# Swapping side chains on a minibinder for a tetratricopeptide repeat protein

The target is a tetratricopeptide repeat protein from Streptomyces.

Target sequence: MAPPLAHSASAGLARQIDALVAEFPAAAAEVSVADLLDDIGMLNHYLQYIAEHMQERFANPDDVGLVERTTLCETAEAAGQIAQAQHHLTTALTYMTSGFRKELMLHSHPHLADDPGLALTIATEKYGEAADRLRKASHWLDSTARTGQRPSTAPPRPRSSPAASTLPARR

Starting binder: SLEDIIKEVRDYIVKEVGSEALIAAFDAGSKKVKNLHDLYFNFHMVAKKALPSSDSEKREKVRKFLFSVRAKI

Computed backbone of the complex, before any changes:
């Protein structure tokens, strides 16, 4: 069984999320569909990474102590914020592609062109909303790191180990 | 090992992408990589910074290899 996210790993993930947010576009001129798709993909990676670690802990729930249960709760809160950030970016994508069907129709009716500047402005706003959500996720991951540093008030219960400490959890 | 995978990514960048800016940024960031997730993040971020979004061919080559790195995680 792989260990839960260690407090140092949670803090590292928080710093990575902060760095990602720092590179988000702040103006409509900086927005591109290619970058938007890449950013959505990075958020997908984080969600999958978090889910895989939590799934491994819930395979043996009886030996998860109070401190670890609290860090799992805080990690789930972080994942929820990341998911909401991803929703904002996919919403931006729908606005940036909303004219594609109209462009096909506008081959026959050119006077009905969309306003592409509006889509870019909306996408910039969605990036801002995603950034706010990711900053909250980073705060939850920092909280997870601090909670994981707290001494346990009771030792973990002994458990049957299916193997020695050499886990093949990616090996 | 992590070091082997870092070398594999670097060799791919040199052979298939060919950007000196990306190679330099990847080498600098790799000194701080501690696990496969750090490597995936580092590769994503250095490519975003070192390759302009208009260079779609090189961006696509990075995306293909990022998928391969992701699969090792």
């Amino acid at each position: 069984m792989a260990p839960p996210l260690a407090h140092s790993a949670s803090a590292g993930l928080a710093r990575q999320i902060d760095a990602l947010v720092a590179e988000f576009p702040a103006a409509a001129a900086e927005v591109s569909v290619a970058d938007l798709l890449d950013d959505i993909g990075m958020l997908n990676h984080y969600l999958q990474y978090i889910a895989e670690h939590m799934q491994e802990r819930f395979a043996n729930p009886d030996d998860v102590g109070l401190v670890e249960r609290t860090t799992l709760c805080e990690t789930a809160e972080a994942a929820g914020q990341i998911a909401q950030a991803q929703h904002h970016l996919t919403t931006a994508l729908t606005y940036m592609t909303s004219g594609f069907r109209k462009e096909l129709m506008l081959h026959s009716h050119p006077h009905l062109a969309d306003d592409p500047g509006l889509a870019l402005t909306i996408a910039t706003e969605k990036y801002g909303e995603a950034a706010d959500r990711l900053r909250k996720a980073s705060h939850w991951l920092d909280s997870t790191a601090r909670t994981g540093q707290r001494p346990s008030t009771a030792p973990p219960r002994p458990r049957s180990s299916p193997a020695a400490s050499t886990l093949p959890a990616r090996r | 090992s992590l070091e082997d995978i870092i070398k594999e990514v670097r060799d791919y960048i040199v052979k298939e992408v060919g950007s000196e800016a990306l190679i330099a940024a990847f080498d600098a960031g790799s000194k701080k990589v501690k696990n496969l997730h750090d490597l995936y993040f580092n590769f994503h971020m250095v490519a975003k910074k070192a390759l302009p979004s208009s260079d779609s061919e090189k961006r696509e080559k990075v995306r293909k290899f990022l998928f391969s790195v992701r699969a090792k995680i």

Every structure, gain and loss described here is a computational estimate rather than a measurement.

## Round 1: phenylalanine 41 to isoleucine, histidine 44 to isoleucine

Placing isoleucine at both 41 and 44 is predicted to be very unfavorable for binding. In the starting binder, our first parent, these helix 3 residues share the target's Met42, with Phe41 also meeting target Gln16 and His44 target Asp38. The variant cannot be placed reliably on the target. Short, branched side chains may lack the reach of the rings, but we cannot separate the swaps, and both are dropped.

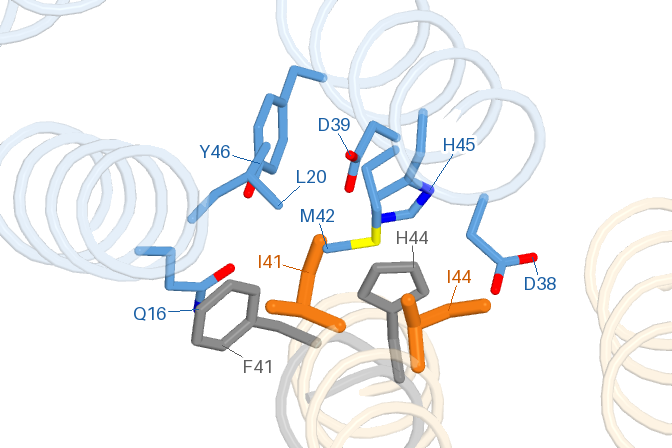
Phenylalanine 41 and histidine 44 to isoleucine, with old side chains gray, new ones orange, and target residues, including Gln16, Asp38 and Met42, blue. Throughout, dashed lines are the polar contacts of just the one model drawn; the discussion ignores those that don't recur across predictions.

## Round 2: histidine 44 to phenylalanine

With phenylalanine at 44, the binder is predicted to bind more tightly. The new ring keeps histidine's contacts with target Asp38 and Met42 and adds target Leu20. Nearby, binder Phe41 reaches target Tyr46, and binder Lys48 reaches target Glu23. A nonpolar ring probably suits the greasy methionine better than a polar one does. This variant becomes the parent.

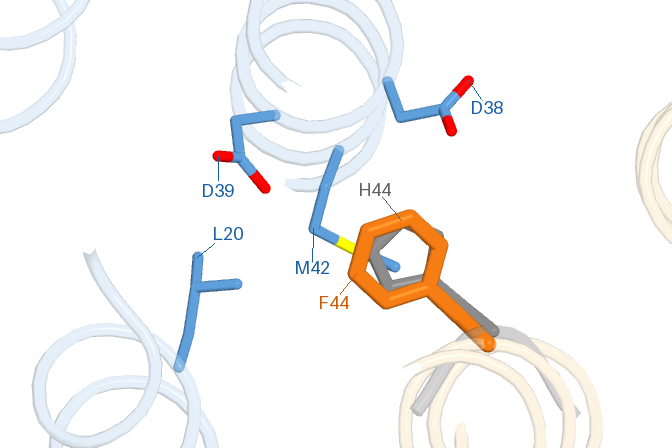
Histidine 44 to phenylalanine, beside target Leu20, Asp38 and Met42.

## Round 3: histidine 37 to isoleucine

If isoleucine is introduced at 37, binding is expected to weaken sharply. The parent's His37, on helix 3, hydrogen-bonds to target Gln16 and His45 and lies against target His45, Tyr46 and Tyr49. Isoleucine's side chain cannot form such bonds, which may be why no dependable complex emerges. The parent stays.

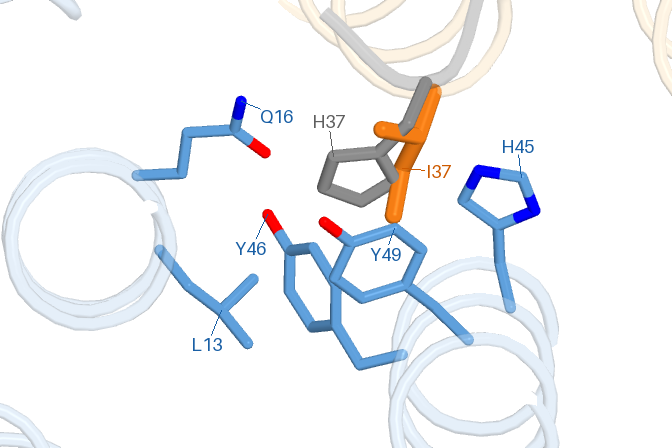
Histidine 37 to isoleucine, near target Gln16, His45, Tyr46 and Tyr49.

## Round 4: histidine 37 to asparagine

With asparagine at 37, the binder's predicted hold tightens. Its amide preserves the hydrogen bonds to target Gln16 and His45 and still rests against target Tyr49, suggesting that polarity matters more here than bulk. Binder Phe41 loses target Tyr46, but binder Lys49 and Arg59 gain salt bridges to target Glu23 and Asp38 respectively, and binder Arg70 meets target Gln48. We carry Asn37 forward.

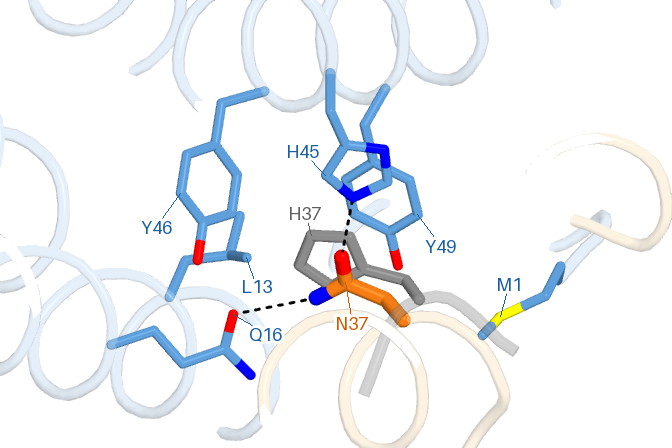
Histidine 37 to asparagine, near target Gln16, His45, Tyr46 and Tyr49.

## Round 5: phenylalanine 41 to asparagine

Asparagine at 41 is computed to be strongly unfavorable for binding. Phe41 covers target Gln16, Ala19 and Met42, whereas asparagine gives up the alanine and hydrogen-bonds to target Tyr46. The new bond apparently cannot repay the loss of a broad nonpolar face, and Phe41 remains.

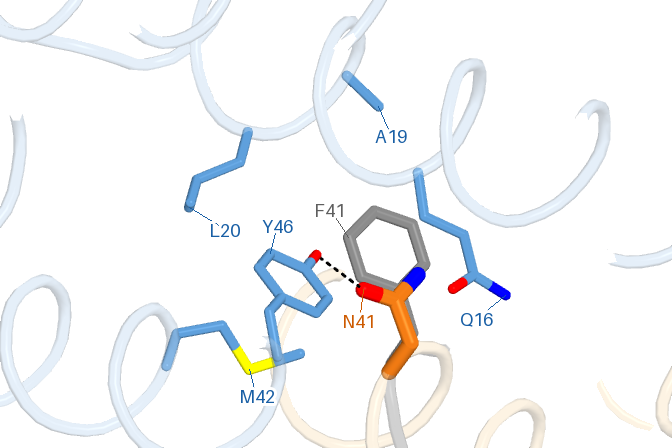
Phenylalanine 41 to asparagine, with target Gln16, Ala19, Met42 and Tyr46.

## Round 6: lysine 49 to tyrosine

With tyrosine at 49, the modelled binder appears to bind far less tightly. Lys49, on helix 3, lies along target Glu23 and forms a salt bridge with it. The variant's position on the target is uncertain, but a rigid, neutral ring plausibly fits this acidic spot poorly. We keep lysine.

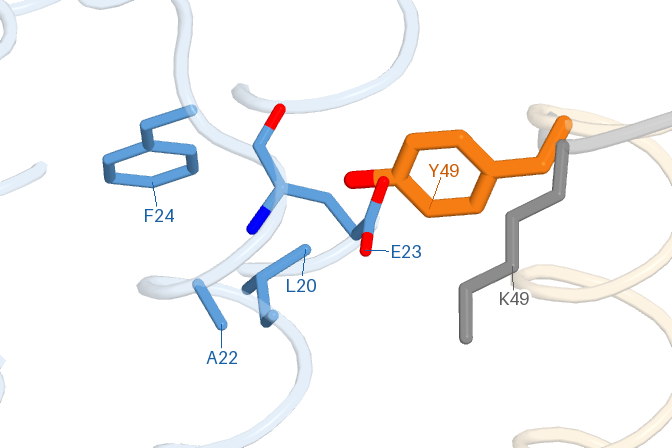
Lysine 49 to tyrosine, overlaid on the parent's pose near target Glu23 and Phe24.

## Round 7: leucine 36 to phenylalanine, methionine 45 to glutamine

If phenylalanine at 36 and glutamine at 45 enter together, predicted binding weakens greatly. Both sit on helix 3, where Leu36 has no lasting target contact and Met45 leans on target Ala19, Leu20 and Glu23. No trustworthy arrangement is found for the variant. Glutamine may be too polar for that patch, or the added ring may disturb the binder's fold. Neither swap is kept.

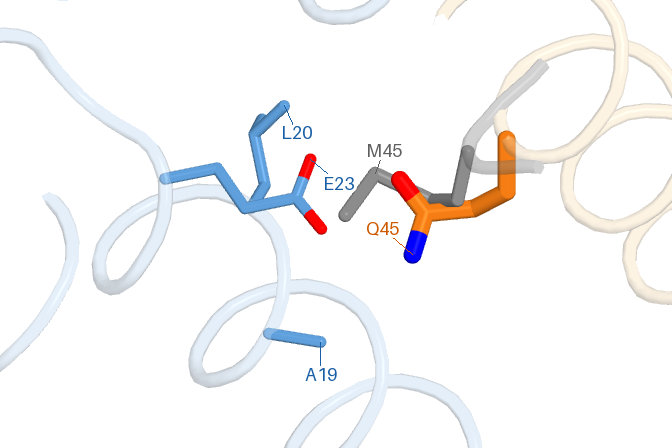
Methionine 45 to glutamine, facing target Ala19, Leu20 and Glu23.

## Round 8: aspartate 38 to glutamine, phenylalanine 41 to histidine

With glutamine at 38 and histidine at 41, the computed hold loosens. The binder's own Asp38, on helix 3, hydrogen-bonds to target Gln16, which its replacement only grazes. His41 still meets that glutamine but loses target Ala19 and Met42. Reduced nonpolar contact would agree with round 5, although either swap could contribute. The parent is unchanged.

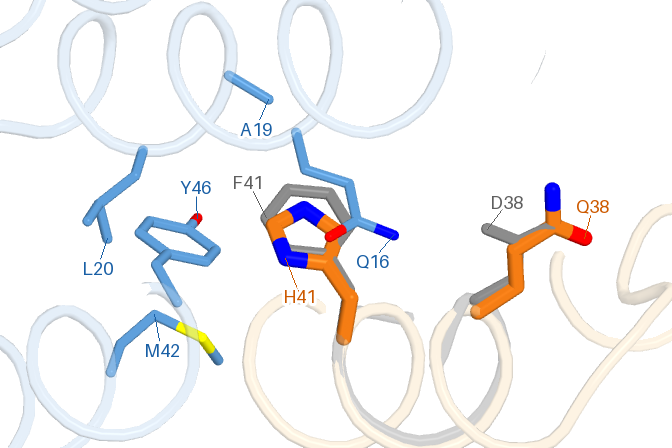
Aspartate 38 to glutamine and phenylalanine 41 to histidine, near target Gln16, Ala19 and Met42.

## Round 9: lysine 49 to glutamate

Glutamate at 49 is predicted to be unfavorable for binding. The salt bridge to target Glu23 disappears, Glu49 finds no stable partner, and binder Lys48 also loses touch with that target residue. Repulsion between like charges is a reasonable explanation. Lys49 stays.

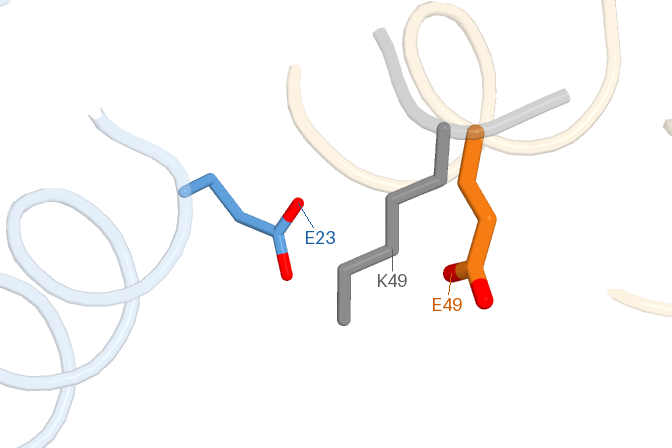
Lysine 49 to glutamate, opposite target Glu23.

## Round 10: phenylalanine 44 to tyrosine, arginine 70 to tyrosine

With tyrosine at both 44 and 70, the binder is expected to bind much less tightly. Phe44 sits against target Leu20, Asp38 and Met42. Arg70, on helix 4, hydrogen-bonds to target His45, touches target Gln48 and pairs with target Glu52. The variant yields no convincing complex. A buried hydroxyl at 44 or the missing charge at 70 could be responsible, and we discard both swaps.

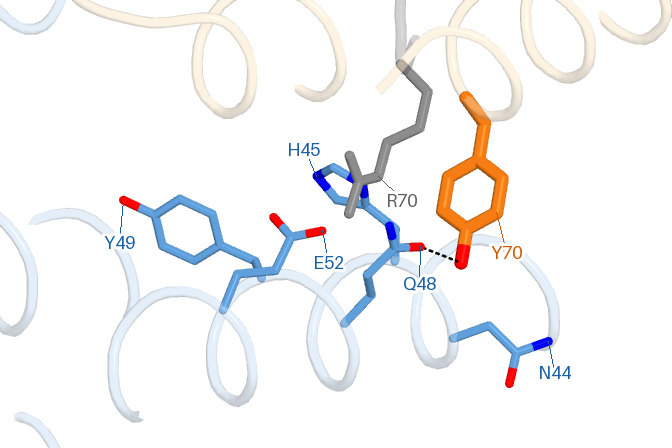
Arginine 70 to tyrosine, beside target His45, Gln48 and Glu52.

## Round 11: lysine 48 to methionine

If methionine is introduced at 48, modelled binding weakens severely. Lys48, on helix 3, contacts target Glu23 and forms a salt bridge with target Asp39. Methionine is similar in shape but uncharged, so the charge probably matters, though the variant's placement is too uncertain to inspect. The parent stands.

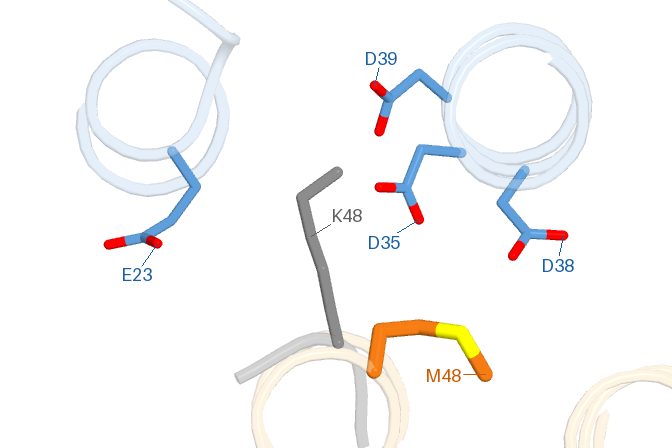
Lysine 48 to methionine, superimposed on the parent's pose near target Glu23 and Asp39.

## Round 12: arginine 59 to histidine

With histidine at 59, the predicted hold on the target loosens. Arg59, on helix 4, forms salt bridges with target Asp35 and Asp38, while histidine manages only a hydrogen bond to the latter. Binder Arg70 also loses its bridge to target Glu52. Histidine seems too short and too weakly charged for this acidic cluster, and arginine is retained.

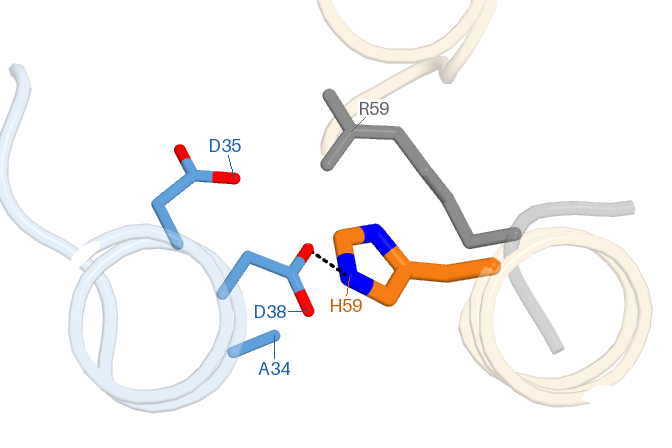
Arginine 59 to histidine, with target Ala34, Asp35 and Asp38.

## Round 13: phenylalanine 65 to leucine

Leucine at 65 is computed to be favorable for binding. Neither side chain at this helix 4 position steadily touches the target. Elsewhere, binder Lys48 trades contact with target Glu23 for target Asp35, and binder Phe44 loses target Leu20. These shifts do not explain the gain, which may arise within the binder. Leu65 joins the parent.

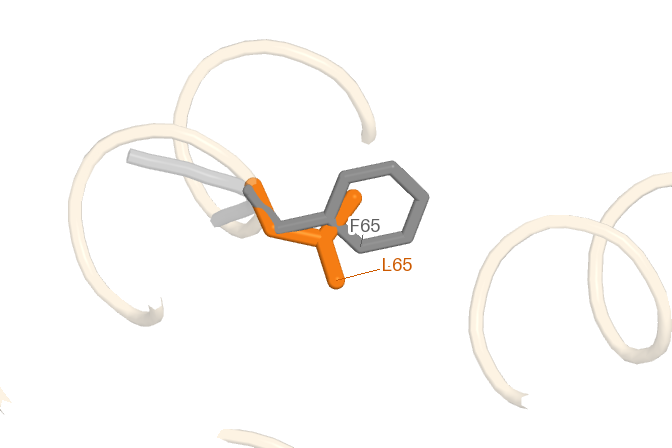
Phenylalanine 65 to leucine, with no target residue near enough to draw.

## Round 14: phenylalanine 44 to glycine

With glycine at 44, the binder is predicted to bind far more weakly. The ring that covers target Asp38 and Met42 is gone, and the variant has no well-defined place on the target. Glycine probably leaves a cavity and may also destabilize helix 3. We keep Phe44.

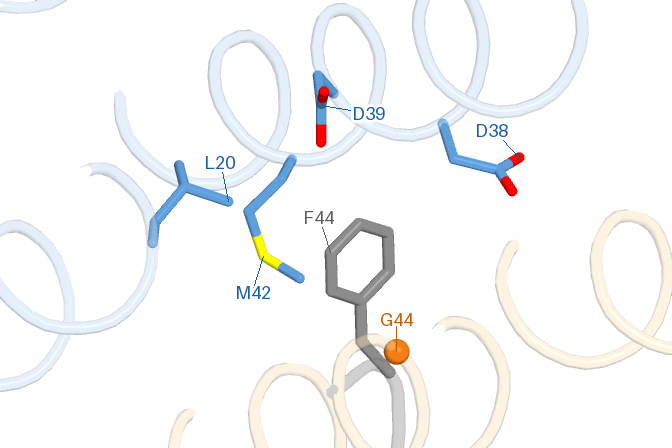
Phenylalanine 44 to glycine, beside target Leu20, Asp38 and Met42.

## Round 15: valine 46 to alanine, serine 53 to proline

If alanine at 46 and proline at 53 are introduced, binding is expected to improve. Position 46, on helix 3, makes no persistent target contact either way. In the following loop, Ser53 only brushes target Ser32, Ala34 and Asp35, whereas proline settles against target Ser32 and Asp35. Binder Lys48 returns from target Asp35 to target Glu23, and binder Lys49 loses its salt bridge. Proline may stiffen the loop helpfully, but neither swap is tested alone. Both enter the parent.

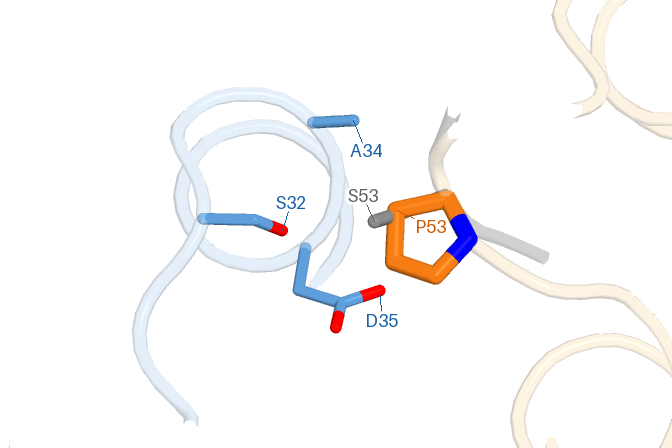
Serine 53 to proline, next to target Ser32, Ala34 and Asp35.

## Round 16: aspartate 38 to leucine, lysine 48 to arginine

With leucine at 38 and arginine at 48, the modelled hold loosens. Arg48 keeps the bridge to target Asp39 and leaves target Glu23 for target Asp35, bonding to its side chain and backbone. However, binder positions 37 and 38 both lose their hydrogen bonds to target Gln16, and binder Lys49 parts from target Glu23. These losses may outweigh the new contacts. Neither swap goes forward.

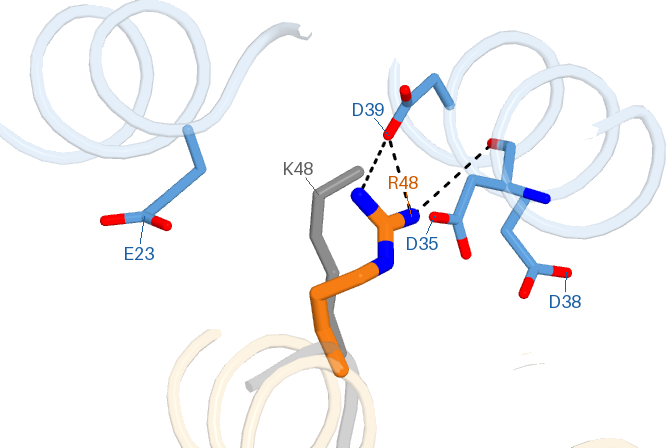
Lysine 48 to arginine, among target Glu23, Asp35 and Asp39.

## Round 17: phenylalanine 44 to histidine

Restoring histidine at 44 is predicted to be highly unfavorable for binding. Both rings touch target Asp38 and Met42, but with histidine, binder Phe41 loses target Ala19 and binder Lys48 loses target Glu23. As in round 2, the nonpolar ring seems to suit the site and seat its neighbors better. Phe44 stays.

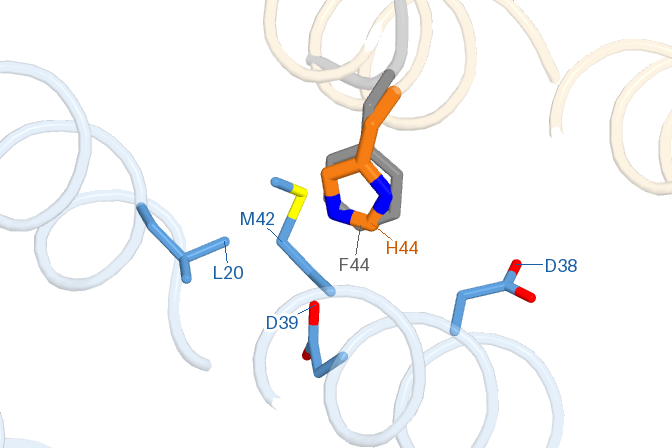
Phenylalanine 44 to histidine, beside target Leu20, Asp38 and Met42.

## Round 18: arginine 70 to glutamine

With glutamine at 70, the binder is computed to bind less tightly. Glutamine preserves the hydrogen bonds to target His45 and Gln48, but loses the close packing against them and the salt bridge to target Glu52. Arginine's length and charge probably both help, and it is retained.

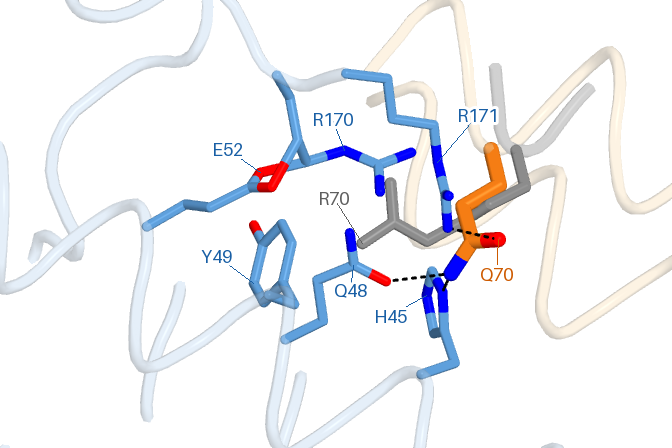
Arginine 70 to glutamine, near target His45, Gln48 and Glu52.

## The final design and what the target favors

The best design is the parent formed in round 15, predicted to bind far better than the start. It carries histidine 37 to asparagine, histidine 44 to phenylalanine, valine 46 to alanine, serine 53 to proline and phenylalanine 65 to leucine.

Final binder: SLEDIIKEVRDYIVKEVGSEALIAAFDAGSKKVKNLNDLYFNFFMAAKKALPPSDSEKREKVRKLLFSVRAKI

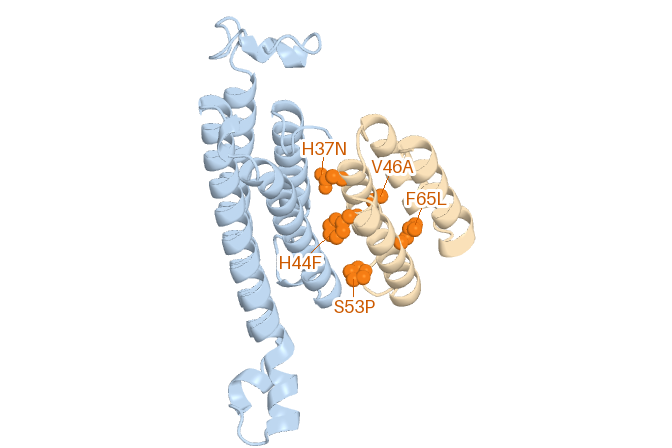
The final complex, with the target pale blue, the binder pale orange, and side chains that differ from the start as orange spheres.

The predictions favor a nonpolar center on binder helix 3. Phe41 and Phe44 cover target Met42, alongside the untested Tyr40, while binder Met45 lies against target Leu20. Every variant with a smaller or more polar replacement for either phenylalanine fares worse. Beside this center, they favor hydrogen bonding: binder Asn37 to target Gln16 and His45, and probably binder Asp38 to target Gln16, although that aspartate is changed only in paired swaps.

Around the center, they favor long, positively charged side chains. Binder Lys48 faces target Asp39, Lys49 target Glu23, Arg59 target Asp35 and Asp38, and Arg70 target Glu52. The untested binder Arg63 also pairs with target Asp38. Binder Leu65, and Ala46 together with Pro53, add predicted gains whose causes are less clear.

For predicted binding, avoid shrinking the central rings or making them polar, removing hydrogen bonding at binder position 37, and neutralizing or reversing the charges that face the target's acidic residues.